User: The target is a 2Fe-2S ferredoxin-type domain-containing protein from Spirochaetota, and the binder is an antibody Fv with heavy chain H: and light chain L:.
Target sequence: MARARLSYADRPAAEFETSLAMSILVSAGRAGVPLRHDCGGKAQCGTCRVRVISGTISPMADRERARLHAVRAGNDERLACQARAGSDLVLEAVLPLGAAEKNRGPRGGQA
Starting design: VH: QVQLVQSGAEVKKPGSSVKVSCKASGGSSSYLYFSWVRQAPGQGLEWMGSIYLTTGTTNYAQKFQGRVTITADESTSTAYMELSSLRSEDTAVYYCARGSKYYLAHWGQGTLVTVSS VL: DIQMTQSPSSVSASVGDRVTITCRASQGISALLNWYQQKPGKAPKLLIYAASRLHSGVPSRFSGSGSGTDFTLTISSLQPEDFATYYCQQSLSPPTFGQGTKVEIK

A model of the two together, with the target as the first chain:
């Protein structure tokens, strides 16, 4: 099991366990770590974008690549709903949490 | 392409205040931090503080706590740094930079502030 | 605060030389270490973040390595435009910079 540290613009960082078996979004959700995902983890919105500061991450599929291109993401950004950890990670949430994440906490992911 | 343009050089007397502006242009960016870093003549770099543009949340270096105020105007994409109770050792070039929590990707040209009696 | 110590303070080198600069943190910072280049009268420019990741547009002759407390910036074959001062900076806690290393023409 790998560990991720997820930092936010406006709240303390959180740590959670990850694996290649599930997406970063699902792993965060299982641990009660909030992360925005307006489309429900379907690679349709880009709100689950994380900046990968350090660590290795699963290869990018075409659908993820297309969504990242459409939202003009930086080269070090991934969709947390599509990406899986290959090692310990240091991540930064690209967008602030939405009202749903602040009020309910994260759901187990939908990847 | 993101560009950061800072206000012009200033000469100030001890005890006064200075406010430096930093305007970002060139489109949207996922970098949420504006940071202020200064450099005294012949010296190294010293982080002063940061502001998250979207929330207005600030963090200040302890050395400057109480003397520095960092603000932002999201509608104009402009950050400001005000330093009060100026002393001669505050003579420095003041840089703004934009980045993430973990690195400073884009830098302004710097603003020389000279404090002399 | 985490103190960052660079060495050497300066190095004289010729075009084509391999240059190595080290940076030591006063406590473990994982890989949260950046390198910046600054030319006289100019703003710093990000070269490397997270110890070893090249920022966009940085030539491949620049490389970084290290984890924990000891970090290295290497310029494999020095070019005329590489004469500058180099700073390391940790990003685990409130940012702090090393004191700088000046690379000069021999």
């Amino acid at each position: 099991m790998a560990r991720a540290r997820l930092s936010y613009a406006d709240r303390p960082a959180a740590e959670f366990e990850t694996s290649l078996a599930m997406s970063i979004l699902v792993s965060a959700g299982r641990a009660g770590v909030p992360l925005r995902h307006d489309c429900g983890g379907k690679a349709q919105c880009g709100t689950c974008r994380v900046r990968v500061i350090s660590g290795t991450i699963s290869p990018m599929a075409d659908r993820e690549r297309a969504r990242l291109h459409a939202v003009r993401a930086g080269n070090d950004e991934r969709l947390a709903c599509q990406a899986r950890a290959g090692s310990d990670l240091v991540l930064e949430a690209v967008l602030p949490l939405g009202a749903a994440e602040k009020n309910r906490g994260p759901r187990g992911g939908q990847a | 392409q993101v560009q950061l343009v800072q206000s012009g050089a200033e000469v100030k007397k001890p005890g006064s205040s200075v406010k430096v502006s930093c305007k970002a242009s060139g489109g949207s960016s996922s970098y949420l931090y504006f940071s202020w870093v200064r450099q005294a003549p012949g010296q190294g770099l010293e982080w002063m503080g940061s502001i998250y543009l979207t929330t207005g949340t600030t963090n200040y270096a302890q050395k400057f706590q109480g003397r520095v105020t960092i603000t932002a105007d999201e509608s104009t994409s402009t950050a400001y740094m005000e330093l009060s109770s100026l002393r001669s050792e505050d003579t420095a070039v003041y840089y703004c930079a934009r980045g993430s929590k973990y690195y400073l990707a884009h830098w302004g040209q710097g603003t020389l502030v000279t404090v002399s009696s | 605060d985490i103190q960052m110590t660079q060495s050497p303070s300066s190095v004289s080198a010729s075009v084509g030389d391999r240059v190595t600069i080290t940076c030591r943190a006063s406590q473990g910072i994982s890989a949260l270490l950046n390198w910046y280049q600054q030319k006289p009268g100019k703003a710093p420019k990000l070269l490397i973040y997270a110890a070893s990741r090249l920022h966009s547009g940085v030539p491949s002759r620049f490389s970084g390595s290290g984890s924990g407390t000891d970090f290295t910036l290497t310029i494999s074959s020095l070019q005329p435009e590489d004469f500058a001062t180099y700073y390391c900076q940790q990003s685990l806690s409130p940012p702090t910079f090393g004191q700088g290393t000046k690379v000069e023409i021999k």
All structures and binding outcomes discussed here are computed estimates drawn from predicted interfaces; none has been measured.
Counting straight along each chain, the first variant is H:T57N + L:R53K, in CDR-H2 and CDR-L2. How does it fare?

Advisor: It is predicted to improve binding, so both mutations enter the working design. H:Thr57 only grazes target Asp10, and H:Asn57 does little more, touching Ala9 and Asp10 lightly. The clearer change is on the light chain. L:Arg53 lies loosely against target Val52, Ile53 and Ser54, while the side chain of L:Lys53 hydrogen-bonds to the backbone of Val52 and Ile53. Lysine keeps the positive charge in a slimmer side chain, which may suit this strand edge, though the two mutations are not tested apart.

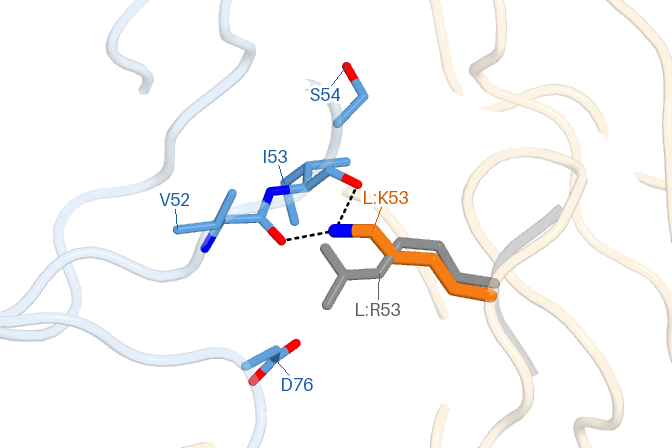
Close-up of L:R53K, with the old side chain gray, the new one orange and target Val52, Ile53, Ser54 and Asp76 blue. The close-ups each come from a single predicted structure, whose polar contacts are dashed; some don't hold up in repeat predictions, and the text doesn't count them.

User: Next is L:S52K + L:L92D, one in CDR-L2 and one in CDR-L3. Neither original residue has a steady target contact. What happens?

Advisor: This variant is computed to be favorable and becomes the working design. L:Lys52 still finds no lasting partner on the target. L:Asp92, however, forms a salt bridge with target Arg5, where L:Leu92 made no steady contact. Opposite charges attract, so the aspartate is the likelier source of the gain, but that is an inference from a paired change.

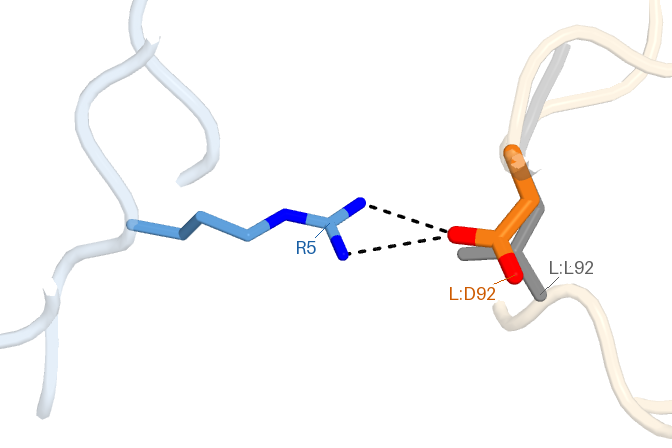
Close-up of L:L92D, with target Arg5 drawn.

User: Now two positions in CDR-H3: H:S100T + H:L104F. Does the working design change?

Advisor: No. The pair is predicted to impair binding, and neither mutation is kept. The contacts don't say why: H:Ser100 packs against target Arg51, and so does H:Thr100, while residue 104 has no steady target contact as either leucine or phenylalanine.

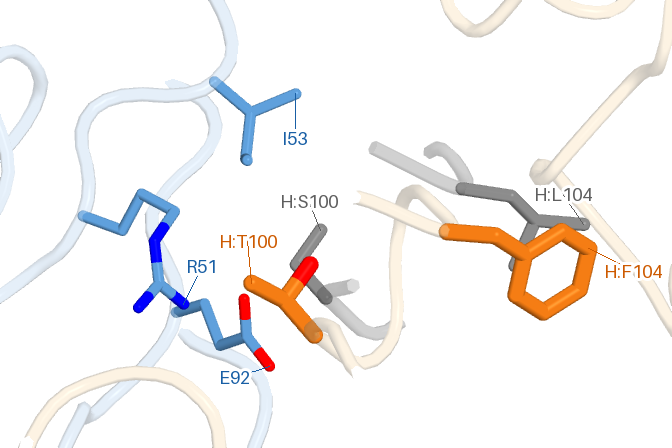
Close-up of H:S100T + H:L104F, with target Arg51, Ile53 and Glu92 drawn.

User: What about H:S30D + H:T58A, in CDR-H1 and CDR-H2?

Advisor: Its predicted binding is essentially unchanged, so the working design stays as it was. H:Ser30 hydrogen-bonds to target Arg51 and Glu77. H:Asp30 keeps a backbone hydrogen bond to Arg51, adds a salt bridge with target Arg49 and packs on Val94, but its negative charge also sits close to that of Glu77. Attraction and repulsion may roughly cancel. Elsewhere, H:Asn57 loses its hydrogen bond to the backbone of target Ala9. Residue 58 has no steady contact before or after.

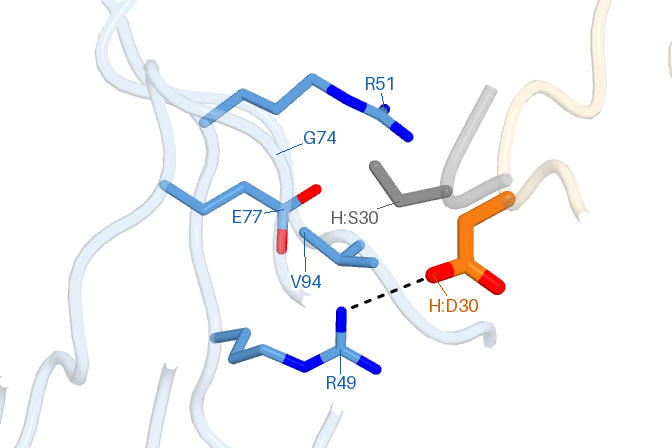
Close-up of H:S30D, with target Arg49, Arg51, Gly74, Glu77 and Val94 drawn.

User: And H:K101R + L:H55Q, in CDR-H3 and CDR-L2?

Advisor: Again the prediction is neutral, and neither mutation is carried forward. H:Lys101 reaches target Glu92 through a backbone hydrogen bond, which H:Arg101 also makes. Swapping one positive side chain for another would be expected to matter little to a contact made by the backbone. L:55 has no steady target contact as histidine or glutamine.

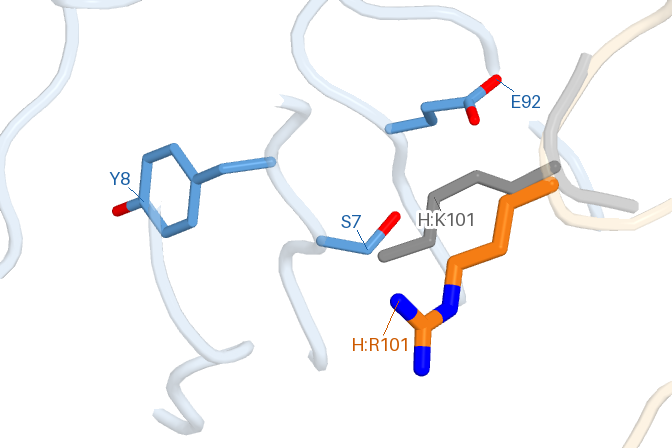
Close-up of H:K101R, with target Ser7, Tyr8 and Glu92 drawn.

User: The next variant is H:S30Y + H:Y102M, in CDR-H1 and CDR-H3. What does the prediction say?

Advisor: It is computed to be strongly unfavorable, and the working design stands. H:Tyr102 hydrogen-bonds to target Ser7 and packs against Ser7, Ile53, Val90 and Glu92, so methionine gives up an aromatic, polar-tipped side chain at a busy position. H:Tyr30 puts a bulky ring where a small serine bonded to Arg51 and Glu77. Either could hurt, but the variant's placement is too uncertain to compare contacts or assign blame.

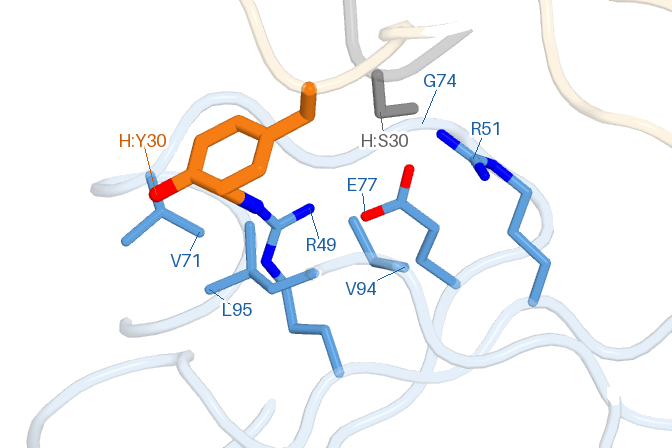
Close-up of H:S30Y, with target Arg49, Arg51, Val71, Gly74, Glu77, Val94 and Leu95 drawn.

User: Then H:L32Y + L:A31V, in CDR-H1 and CDR-L1?

Advisor: Binding is predicted to improve, and both mutations join the working design. The new residues themselves do little: H:Leu32 brushes target Val94 and H:Tyr32 has no steady contact, while L:Val31 lightly meets Ser54. The larger changes are among their neighbors. H:Tyr31 gains a backbone hydrogen bond to target Arg51 and packs on Val94, and H:Ser28 settles on Arg72, while H:Ser30 loses its bonds to Arg51 and Glu77. The gain may come from this rearranged CDR-H1, but the pair leaves that open.

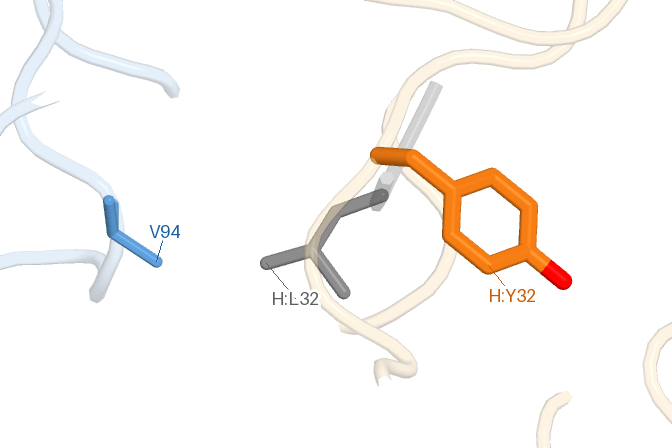
Close-up of H:L32Y, with target Val94 drawn.

User: Now three mutations in CDR-H3: H:S100F + H:Y102A + H:Y103H. What is the outcome?

Advisor: This variant is predicted to impair binding severely, and nothing is kept. H:Phe100 packs on target Arg51, where serine made only light contacts. H:Ala102 retains Ile53 but loses the packing on Ser7 and Val90, and H:His103 loses the tyrosine's hydrogen bond to Asp76. The binder also shifts its pose. Losing two tyrosine side chains probably costs more than one new phenylalanine returns, though the three effects can't be separated.

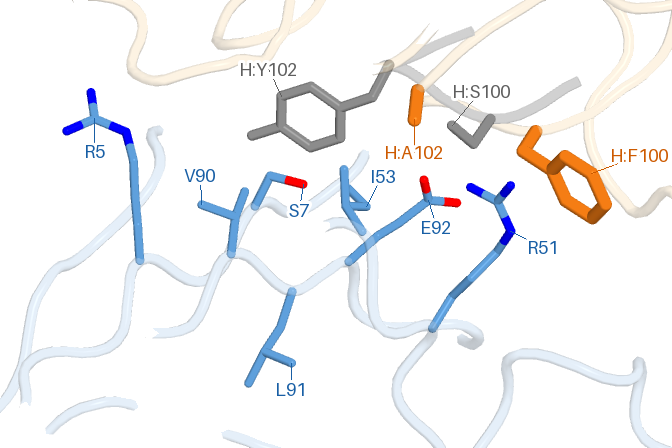
Close-up of H:S100F + H:Y102A, with target Arg5, Ser7, Arg51, Ile53, Val90, Leu91 and Glu92 drawn.

User: How does H:Y32K + L:D92L do, in CDR-H1 and CDR-L3?

Advisor: It is computed to be strongly unfavorable, so the working design is unchanged. L:Asp92 holds target Arg5 by a salt bridge and a backbone hydrogen bond; L:Leu92 has no steady contact at all. An uncharged side chain cannot replace that charge pairing, which is a likely part of the loss. H:32 lacks a steady contact as tyrosine or lysine, yet the pose shifts and H:Tyr31 gives up Arg51 and Val94, so the lysine may contribute too.

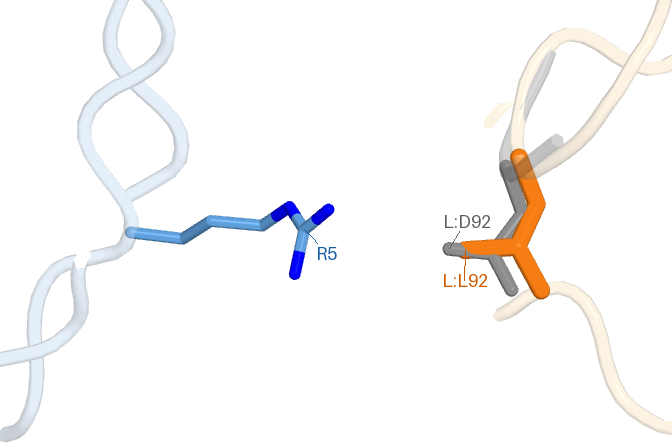
Close-up of L:D92L, with target Arg5 drawn.

User: Next, H:N57W + L:K53L, both in the second CDR loops?

Advisor: A large loss is predicted, and neither mutation is adopted. H:Asn57 hydrogen-bonds to the backbone of target Ala9. H:Trp57 instead packs widely, on Ala9, Asp10, Arg11 and Arg107, so more contact does not mean better predicted binding. L:Leu53, being nonpolar, cannot keep the hydrogen bond that L:Lys53 makes to the backbone of Ile53. The pose shifts as well, and the pair doesn't show which change matters more.

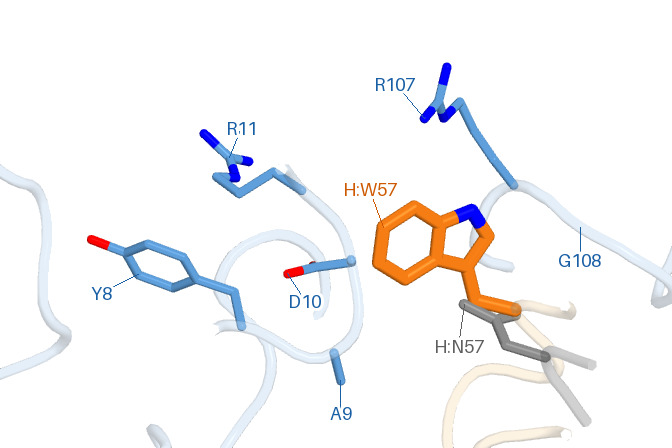
Close-up of H:N57W, with target Tyr8, Ala9, Asp10, Arg11, Arg107 and Gly108 drawn.

User: Back in CDR-H3, what about H:S100H + H:Y102W?

Advisor: It is predicted to impair binding by a wide margin and is not carried forward. H:Ser100 lightly touches target Arg51, Ile53 and Glu92, while H:Tyr102 packs on Ser7, Ile53 and Val90. Both replacements are larger, and crowding is a plausible cause. The model does not place them reliably, however, so their new contacts cannot be read.

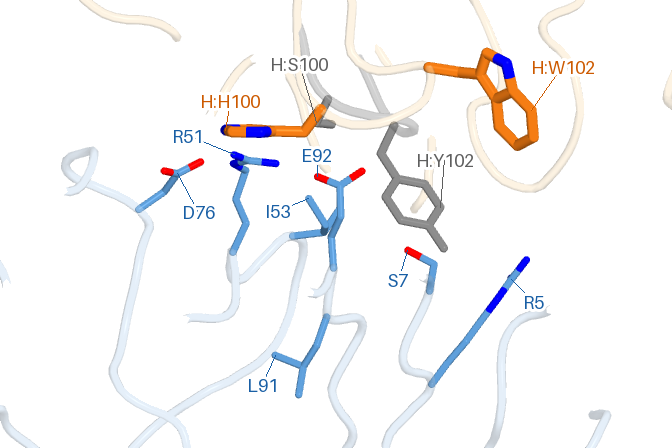
Close-up of H:S100H + H:Y102W, laid onto the earlier design's pose, with target Arg5, Ser7, Arg51, Ile53, Asp76, Leu91 and Glu92 drawn.

User: And H:T55S + L:Y49R, in CDR-H2 and the light-chain framework?

Advisor: This one is computed to be favorable, and both mutations are kept. H:Ser55 packs on target Pro96 just as threonine did. L:Tyr49 only skims Ile53, whereas L:Arg49 forms a salt bridge with target Asp76, a sensible match of opposite charges and the likelier benefit. H:Lys101 also gains a side-chain hydrogen bond to the backbone of Tyr8.

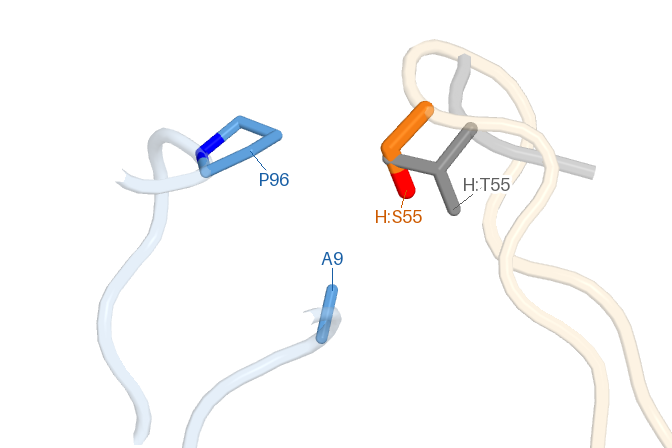
Close-up of H:T55S, with target Ala9 and Pro96 drawn.

User: Then H:Y33M + H:Y102F, in CDR-H1 and CDR-H3?

Advisor: Binding is predicted to be impaired, and the working design keeps both tyrosines. H:Tyr33 packs on target Ala9; H:Met33 has no steady contact. H:Phe102 still covers Ser7, Ile53 and Val90 and adds Glu92, so its packing survives without the hydroxyl. That points toward position 33, but the pose moves and H:Tyr31 leaves Val94 and Leu95, so the cause stays uncertain.

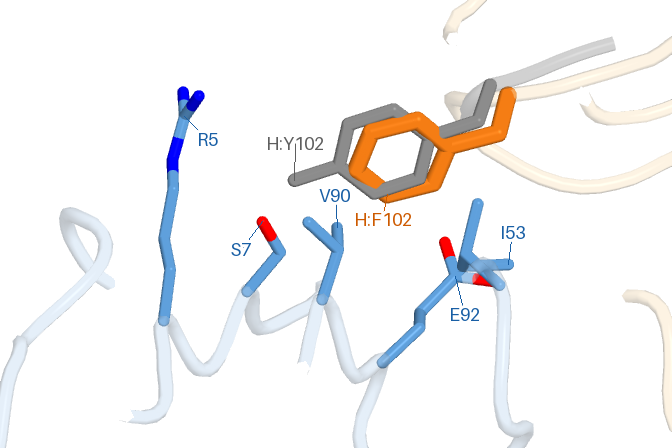
Close-up of H:Y102F, with target Arg5, Ser7, Ile53, Val90 and Glu92 drawn.

User: What if H:Y33M is paired with H:S28K instead, both in CDR-H1?

Advisor: That variant is computed to be strongly unfavorable, and the working design holds. H:Met33 again loses target Ala9. H:Ser28 packs on target Arg72, but H:Lys28 does not, plausibly because two positive charges repel. The pose shifts here too, with H:Tyr31 leaving Val94 and Leu95.

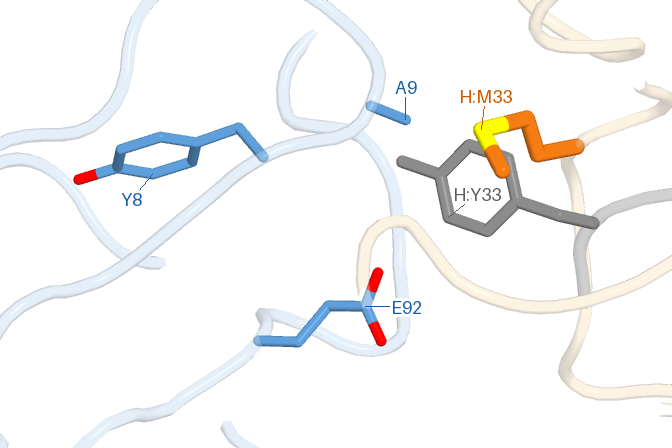
Close-up of H:Y33M, with target Tyr8, Ala9 and Glu92 drawn.

User: Now H:S100T + H:L104F + L:P94G. The first two were tried together earlier, on an earlier working design; the third is in CDR-L3.

Advisor: This time the combination is predicted to improve binding, and all three mutations are kept. H:Ser100 lightly touches Arg51, Ile53 and Glu92; H:Thr100 packs on Ile53, perhaps helped by its extra methyl group. H:104 and L:94 have no steady target contact before or after, while L:Ala50 gains packing on Ser54. Both the background and the third mutation differ from the earlier test, so the reversal cannot be pinned on L:Gly94.

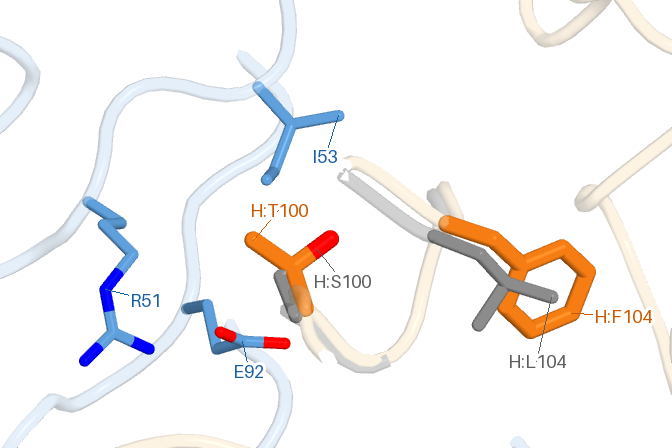
Close-up of H:S100T + H:L104F, with target Arg51, Ile53 and Glu92 drawn.

User: Which design is best overall, and what does it carry?

Advisor: The last variant is the best, with a large predicted gain over the start. It carries H:L32Y, H:T55S, H:T57N, H:S100T and H:L104F, plus L:A31V, L:Y49R, L:S52K, L:R53K, L:L92D and L:P94G.
Best design: VH: QVQLVQSGAEVKKPGSSVKVSCKASGGSSSYYYFSWVRQAPGQGLEWMGSIYLTSGNTNYAQKFQGRVTITADESTSTAYMELSSLRSEDTAVYYCARGTKYYFAHWGQGTLVTVSS VL: DIQMTQSPSSVSASVGDRVTITCRASQGISVLLNWYQQKPGKAPKLLIRAAKKLHSGVPSRFSGSGSGTDFTLTISSLQPEDFATYYCQQSDSGPTFGQGTKVEIK

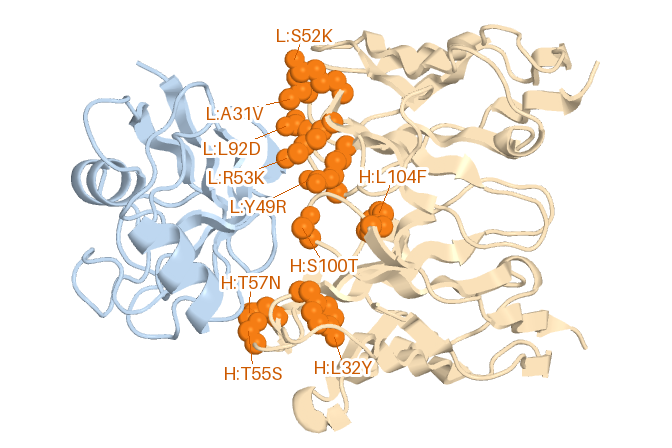
The whole complex, target pale blue and binder pale orange, with side chains that differ from the start shown as orange spheres.

User: So what does this target want from a binder?

Advisor: The predictions favor a tyrosine-rich heavy chain flanked by light-chain charges. H:Tyr31, H:Tyr33 and H:Tyr52 cover target Ala9 and the stretch from Val94 to Pro96; both variants with methionine at H:33 lose out, though each has a partner mutation. H:Tyr102 packs on Ser7, Ile53 and Val90, and every replacement tried there sits in a losing variant, phenylalanine in the mildest. H:Tyr103 bonds to Asp76.

Charge should be matched. A negative side chain at L:92 suits Arg5, and a positive one at L:49 suits Asp76. Lysine looks favorable at L:53, although its contact is not prominent in the best design. Avoid adding positive charge at H:28, beside Arg72.

Size matters too. Small residues fit at H:55 and H:100, where serine and threonine both appear in working designs, while phenylalanine and histidine at H:100 occur only in heavy losses. Asparagine at H:57 looks safer than tryptophan. Most of these mutations were tested in company, so each lesson is a lead to test singly, not a settled rule.